Interviewer: The target is the group-specific protein from Bacillus, or possibly one domain of it: MMVDEDLRCEKCEHFFTYKEIEECKTIYCEKLGILVCEDCDKQMKMNDIEKKEQPIMKKFDNLATTLVSKFHGNKVEEVVLENQNMNELELVSLVSEIVQKEMEETLLSVGEGYASEIMIDSFKDIDYRALIAYYKES

The starting design is a 65-residue minibinder: SSYKAIKESLEKRLKKLLIEMKKQGVKNPAEKAKENLKEEKEKYKSSPMLEFVIEILLFIIEKLQ

The predicted pose of the binder on its target:
């Protein structure tokens, strides 16, 4: 297998074959100024997502509650802060209605899909009291 | 990390799905799930939550293969 001794993935030190170069499988990472292979490019993109989401995602023990906080948290926070004097049972009901509306919009666009099935099953476990407590104390 | 916890929870749920597919006679559950998830990703691009979940599920499947 012929390789170019001057072209390698600067992350994992894989020397590129001439076939890989011809097929444009050498990827230039502009942020770091390095040349990487496809596998390293994919891993770096997943690590970037992981770094951006860490502080938010550690707050709850529950997958569904964490995802609601991540993707609809600004709306939940707004409702909680606007209704600070509302009793807890009423606030839970209001927040649950808002979250269910957001989920309904997603569900209206859903056919049969494995990710949507997993998500729908997990929505039964949303801990609205934990969401409210978090945004009141923040 | 919180991302690690989400990934582990999704991996557990995905493995349960793959086992059920195998029980129902699906010859290559991982490949069928991958195809289904790619189609679902294109169909629901306007849902950031589903896109996030789908990307993680696809990453997990590729590591299993």
């Amino acid at each position: 297998m012929m390789v170019d001794e001057d072209l390698r993935c600067e992350k994992c030190e894989h020397f590129f074959t001439y076939k890989e170069i011809e097929e444009c499988k050498t990827i230039y990472c502009e942020k770091l100024g390095i040349l990487v292979c496809e596998d390293c490019d994919k891993q770096m993109k997943m690590n970037d997502i992981e770094k951006k989401e860490q502080p938010i995602m550690k707050k709850f023990d529950n997958l569904a509650t964490t995802l609601v906080s991540k993707f609809h948290g600004n709306k939940v926070e707004e409702v909680v802060l606007e209704n600070q004097n509302m009793n807890e049972l009423e606030l839970v009901s209001l927040v649950s209605e808002i979250v269910q509306k957001e989920m309904e919009e997603t569900l209206l666009s859903v056919g049969e899909g494995y990710a949507s099935e997993i998500m729908i099953d997990s929505f039964k476990d949303i801990d609205y009291r934990a969401l409210i407590a978090y945004y009141k104390e923040s | 990390s919180s991302y690690k916890a989400i990934k582990e929870s999704l991996e557990k749920r995905l493995k349960k799905l793959l086992i059920e597919m195998k029980k129902q006679g699906v010859k290559n559950p991982a490949e069928k799930a991958k195809e289904n998830l790619k189609e679902e990703k294109e169909k629901y691009k306007s849902s950031p939550m589903l896109e996030f979940v789908i990307e993680i599920l696809l990453f997990i499947i590729e590591k299993l293969q």

Where do they meet?

Designer: The binder's three helices cover a mostly helical site. The target offers a hydrophobic surface including Leu63, Leu67, Phe71 and Met119, and a helix that begins at Tyr114 and carries acidic side chains. Every effect I describe rests on how a model rates the predicted interface, so structures and outcomes alike are computed, not measured.

Interviewer: Each mutant is compared with the working design, the best so far. What do binder edits S1L and L57Y do?

Designer: They are predicted to be strongly deleterious. Ser1 touches target Gln54, and Leu57 in helix 3 rests on target Ala115 and Ile118. The mutant cannot be placed reliably, so crowding by the larger tyrosine is only a guess.

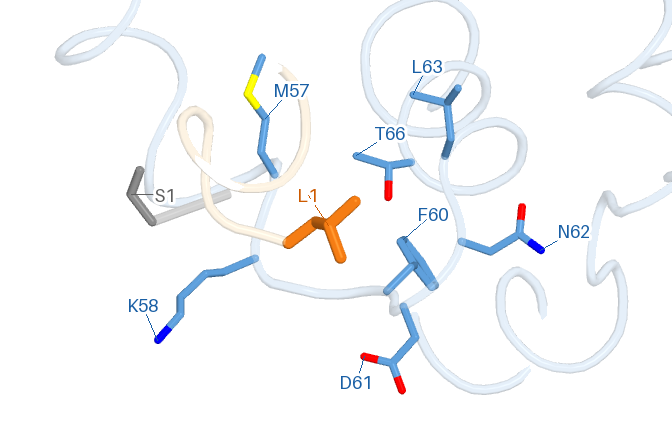
S1L overlaid on the earlier pose near target Met57 and Leu63, with the old side chain gray, the new one orange and target residues blue. Here and below, any dashes link polar atoms that lie close in one sampled model; the text follows the consensus of the predictions, so the two can differ.

Interviewer: What about Y3R with L50N?

Designer: That pair is predicted to be neutral. Arg3 gives up tyrosine's contact with target Glu50, while Asn50 keeps target Thr106 but loses Ala115 and Ser116. Neither original side chain seems essential.

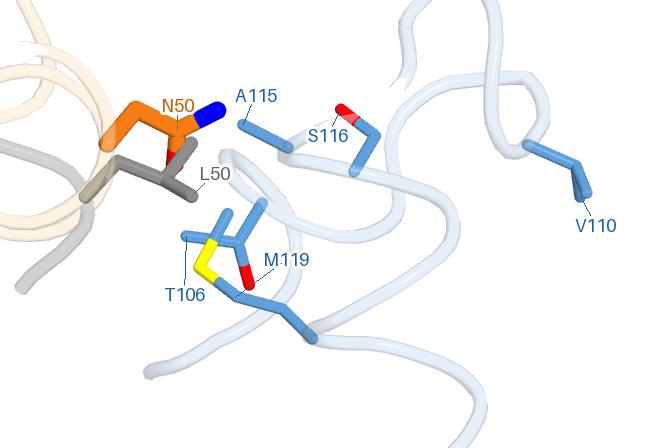
L50N beside target Thr106, Ala115 and Ser116.

Interviewer: And N36Y with E40F?

Designer: The mutant is expected to be a far weaker binder, with no dependable pose. In helix 2, Asn36 hydrogen-bonds to the target backbone at Tyr114, and Glu40 does so at Tyr114, Ala115 and Ser116. They probably cap the start of that target helix, which bulky aromatics would do poorly.

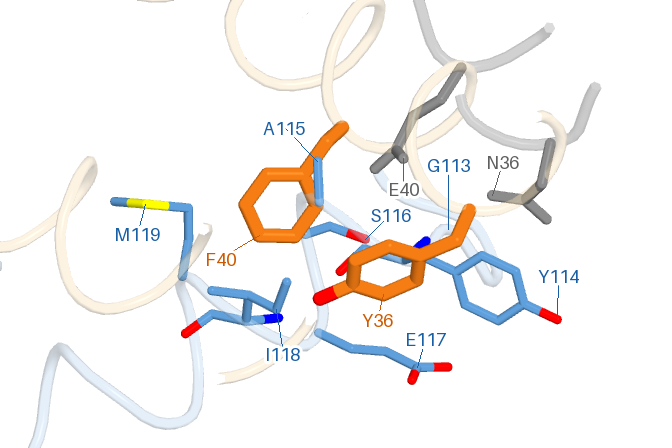
N36Y and E40F overlaid on the earlier pose near target Tyr114, Ala115 and Ser116.

Interviewer: How do S2H and K32Q fare?

Designer: Predicted binding is about the same. Like serine, His2 touches target Met57 and bonds to the backbone of target Lys58. Binder position 32 only grazes target Tyr114 either way.

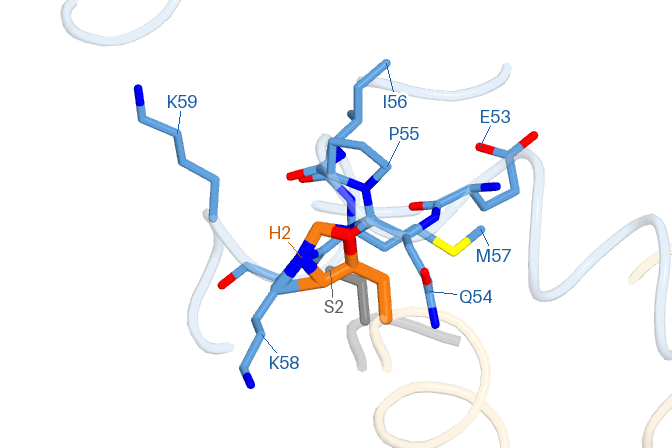
S2H beside target Met57 and Lys58.

Interviewer: Take I6E, Y44W and P48R.

Designer: Together they are predicted to be neutral. Glu6 keeps target Leu63 and Thr66 but loses Met57. Trp44 trades tyrosine's backbone hydrogen bonds and contact with target Val110 for packing against target Ser109. Arg48 meets target Phe71, as proline does. These positions appear to allow some variety.

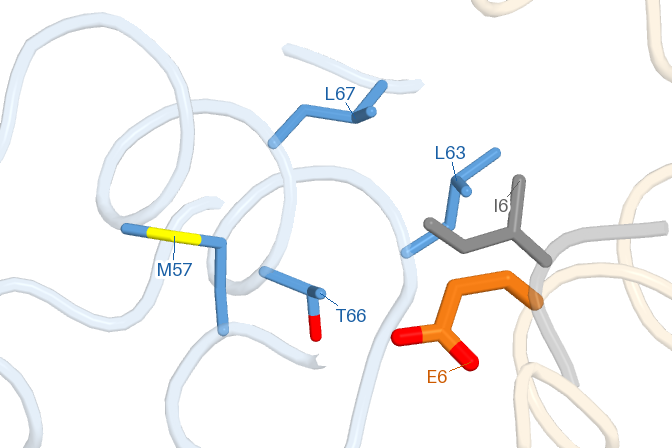
I6E among target Met57, Leu63, Thr66 and Leu67.

Interviewer: What happens with I6L, L17W and I54V?

Designer: This mutant underperforms by a wide margin in silico. Leu6 retains only target Leu63, Trp17 still meets target Tyr114, and the shorter Val54 nearly loses target Ala115. Binder Met21 also loses target Tyr114. Since position 6 accepts glutamate, I suspect the size changes at 17 or 54, though neither is isolated.

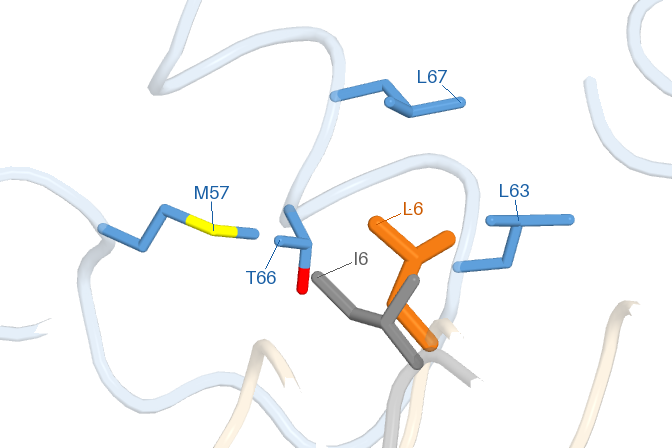
I6L among target Met57, Leu63, Thr66 and Leu67.

Interviewer: And S9I, N36P and E40D?

Designer: The mutant is predicted to bind worse. Ile9 keeps target Leu63, but Pro36 loses the backbone bond to target Tyr114, Asp40 loses glutamate's hydrogen bonds, and the binder shifts. Aspartate keeps the charge yet may be too short for capping, and proline may distort helix 2.

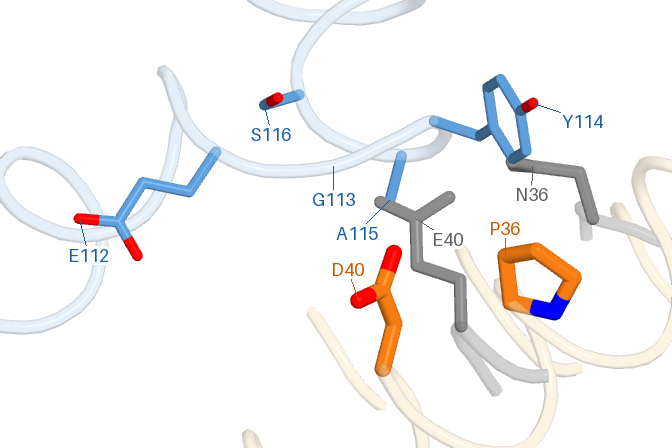
N36P and E40D near target Gly113, Tyr114 and Ala115.

Interviewer: What of S9G, E20R and F59R?

Designer: They are predicted to be beneficial, and all three enter the working design. Glu20 in helix 1 has no stable partner, whereas Arg20 forms a salt bridge with target Glu117. Gly9 mostly withdraws from target Leu63, and Arg59 drops phenylalanine's contact with target Met46. The new charge pair is a plausible cause, but the edits come together.

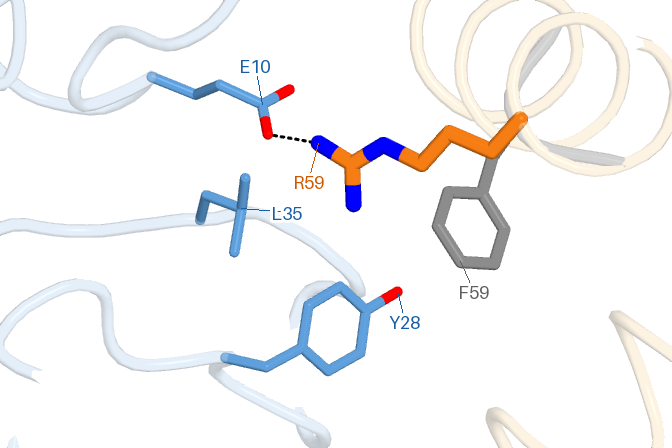
F59R, with the old binder overlaid on the new pose, near target Glu10, Tyr28 and Leu35.

Interviewer: How about L14F and L57V?

Designer: A weaker binder is expected. Phe14 loses leucine's light touch on target Ile118, and Val57 keeps that residue but loses target Ala115. The pose moves, and binder Asn36 loses its backbone bond. With both tyrosine and valine appearing in poorer mutants, position 57 may need leucine's size.

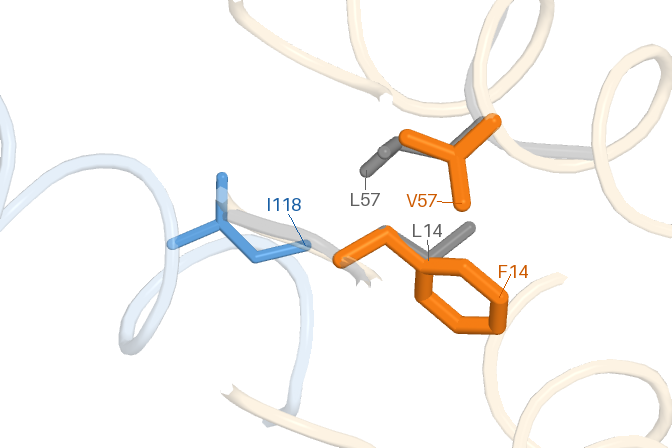
L14F and L57V around target Ile118, with the old binder overlaid on the new pose.

Interviewer: And R20K, E51D and R59K?

Designer: The set is predicted to be neutral. Lys20 preserves the bridge to target Glu117, while binder positions 51 and 59 still lack lasting contacts. Either positive side chain seems to serve at 20.

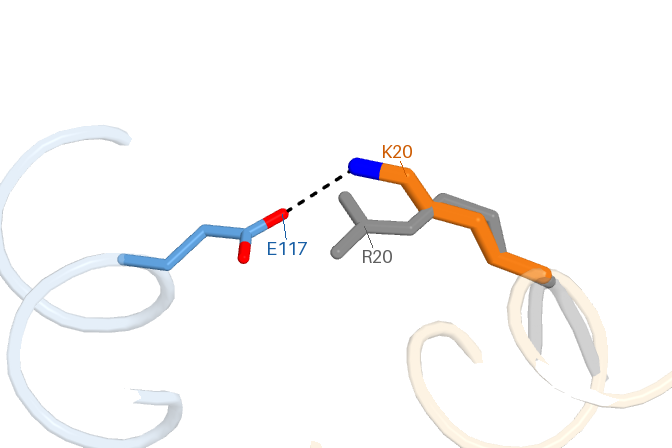
R20K beside target Glu117, with the old binder overlaid on the new pose.

Interviewer: What do M21Q and L50M do?

Designer: This mutant outperforms the working design in silico and replaces it. Gln21 keeps methionine's packing against target Tyr114 and adds a hydrogen bond. Met50 retains target Ala115 and also reaches Met119. Asparagine is tolerated at 50, but a longer, flexible hydrophobic chain may fill unused space. Either edit could be responsible.

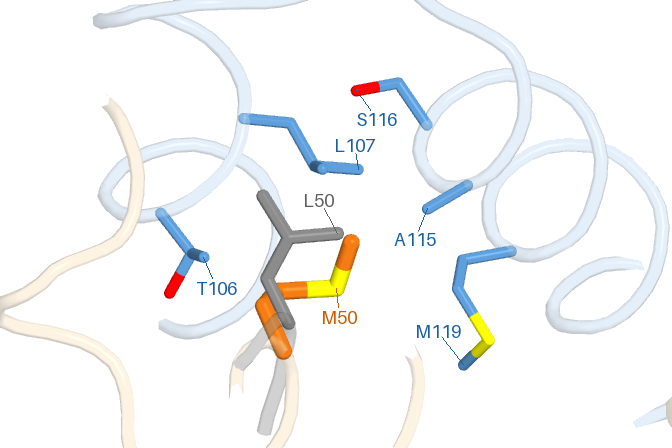
L50M among target Leu107, Ala115 and Met119.

Interviewer: Consider R13A with N36F.

Designer: That is predicted to be deleterious. Arg13 in helix 1 now forms salt bridges with target Asp121 and Asp125, whereas alanine merely brushes target Ile118. Phe36 still touches target Tyr114 but loses the backbone bond. The binder shifts and Glu40 sheds backbone bonds too, suggesting that these polar contacts jointly set the pose.

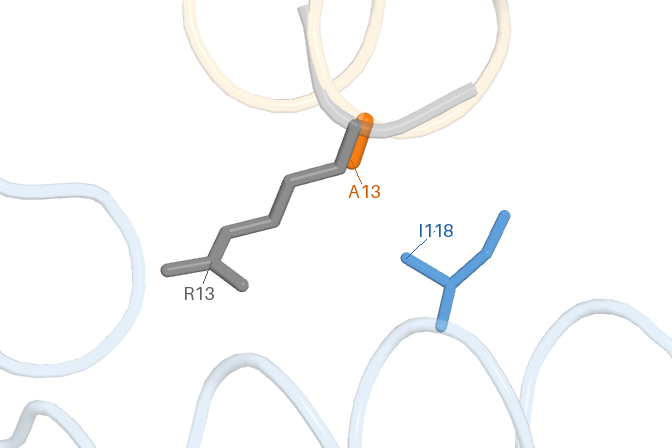
R13A beside target Ile118, with the old binder overlaid on the new pose.

Interviewer: And L10I with L17E?

Designer: The mutant is predicted to bind worse. Ile10 keeps target Leu63 and adds Met119, and Glu17 still lies against target Tyr114 and Ile118. However, binder Arg13 loses both salt bridges. A carboxylate one turn away may compete for that arginine, and probably suits the hydrophobic patch poorly.

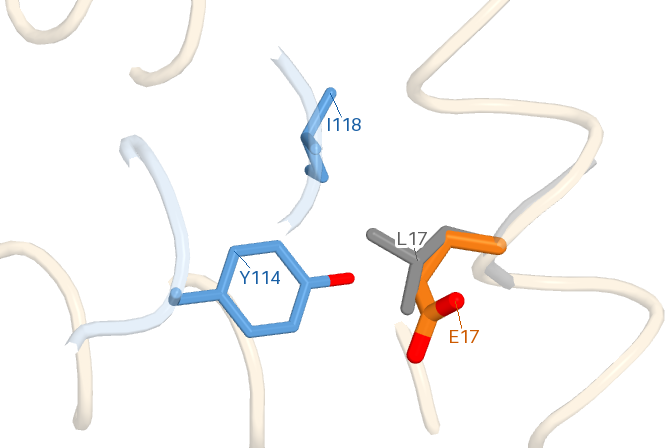
L17E near target Tyr114 and Ile118, with the old binder overlaid on the new pose.

Interviewer: How do R13L and F52Q compare?

Designer: They underperform in silico. Leu13 keeps target Ile118 but cannot form salt bridges. Gln52 still meets target Phe71 and hydrogen-bonds to Lys70, but loses phenylalanine's packing against target Leu67. The pose shifts again. Both replacements of Arg13 point to a role for its charge, though each has a companion edit.

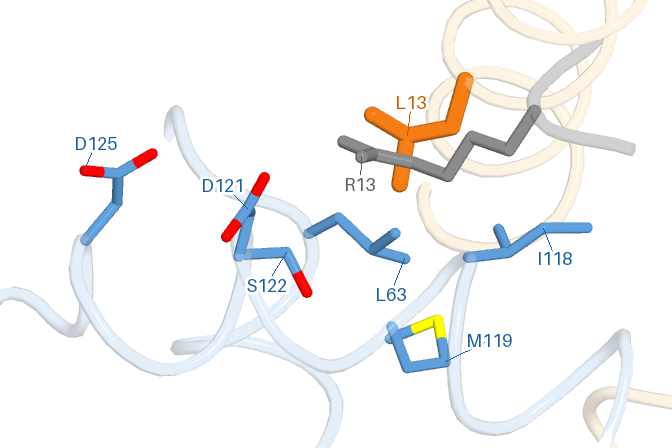
R13L near target Ile118, Asp121 and Asp125.

Interviewer: What about A5V and A30L?

Designer: This is expected to be a stronger binder, and it becomes the working design. Val5, early in helix 1, reaches target Asn62, where alanine has no consistent contact. Leu30 has no regular target partner, like the alanine it replaces, so any contribution may come through the binder's own fold.

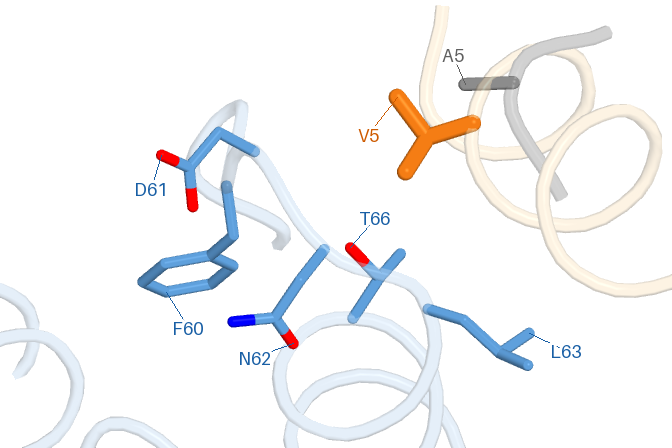
A5V near target Asp61, Asn62 and Leu63.

Interviewer: And V5A with M49F?

Designer: The pair is predicted to be strongly deleterious. Ala5 touches target Lys58 instead of Asn62. Phe49 keeps methionine's target partners, Leu67, Phe71, Met103 and Phe123, and adds Met119, while binder Pro48 loses target Phe71. The contacts alone don't explain so large a drop; a rigid ring may fit this pocket poorly.

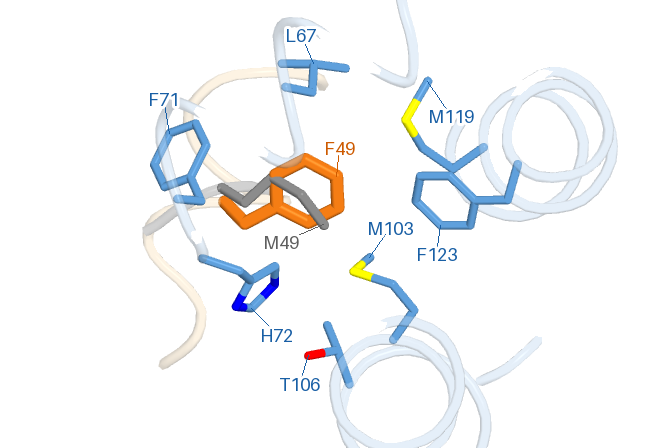
M49F among target Leu67, Phe71, Met103 and Phe123.

Interviewer: What do S2E and Y44W do?

Designer: They are predicted to be neutral and are not kept. Glu2 turns serine's faint contacts into a salt bridge with target Lys70. Trp44 keeps target Thr106 and a hydrogen bond to Ser116, exchanging target Leu107 and Val110 for Glu105 and Ser109. An added salt bridge need not improve a design.

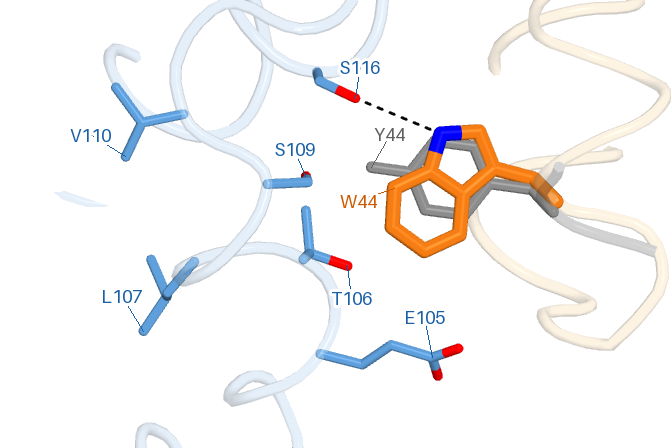
Y44W near target Glu105, Thr106, Ser109 and Ser116.

Interviewer: Which design is best overall?

Designer: The one carrying A5V, S9G, E20R, M21Q, A30L, L50M and F59R, which is predicted to bind far better than the start: SSYKVIKEGLEKRLKKLLIRQKKQGVKNPLEKAKENLKEEKEKYKSSPMMEFVIEILLRIIEKLQ

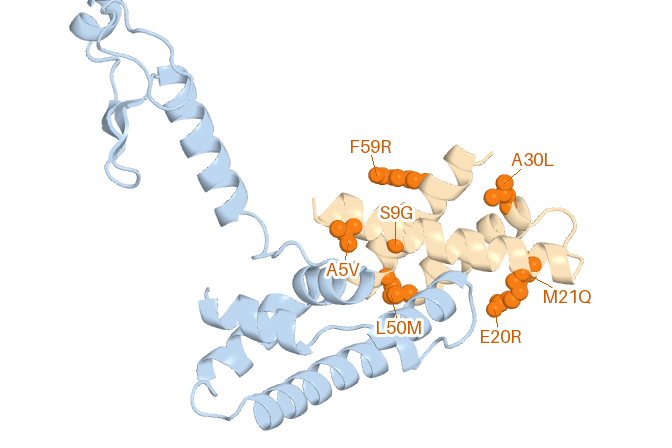
The whole final complex, with the target pale blue, the binder pale orange and side chains that differ from the start as orange spheres.

Interviewer: So what does this target want from a binder?

Designer: Every mutant combines edits, so individual roles are inferred. The predictions favor binder Asn36 and Glu40 bonding to the backbone at the start of the target's Tyr114 helix. They favor positive charges facing that helix's acids: binder Arg13 for target Asp121 and Asp125, and arginine or lysine at 20 for target Glu117.

For packing, they favor binder Leu17, Ile54 and Leu57 around target Tyr114, Ala115 and Ile118, with binder Gln21 adding a hydrogen bond. Binder Met49, Met50 and Phe52 cover the hydrophobic surface, and Val5 extends the edge. Binder positions 2, 3, 44 and 48 appear more forgiving.

The predictions disfavor removing the polar anchors at binder positions 13, 36 and 40, shortening Glu40, placing an acid at 17, or resizing the hydrophobic side chains at 17, 49, 54 and 57, especially by introducing large aromatic rings.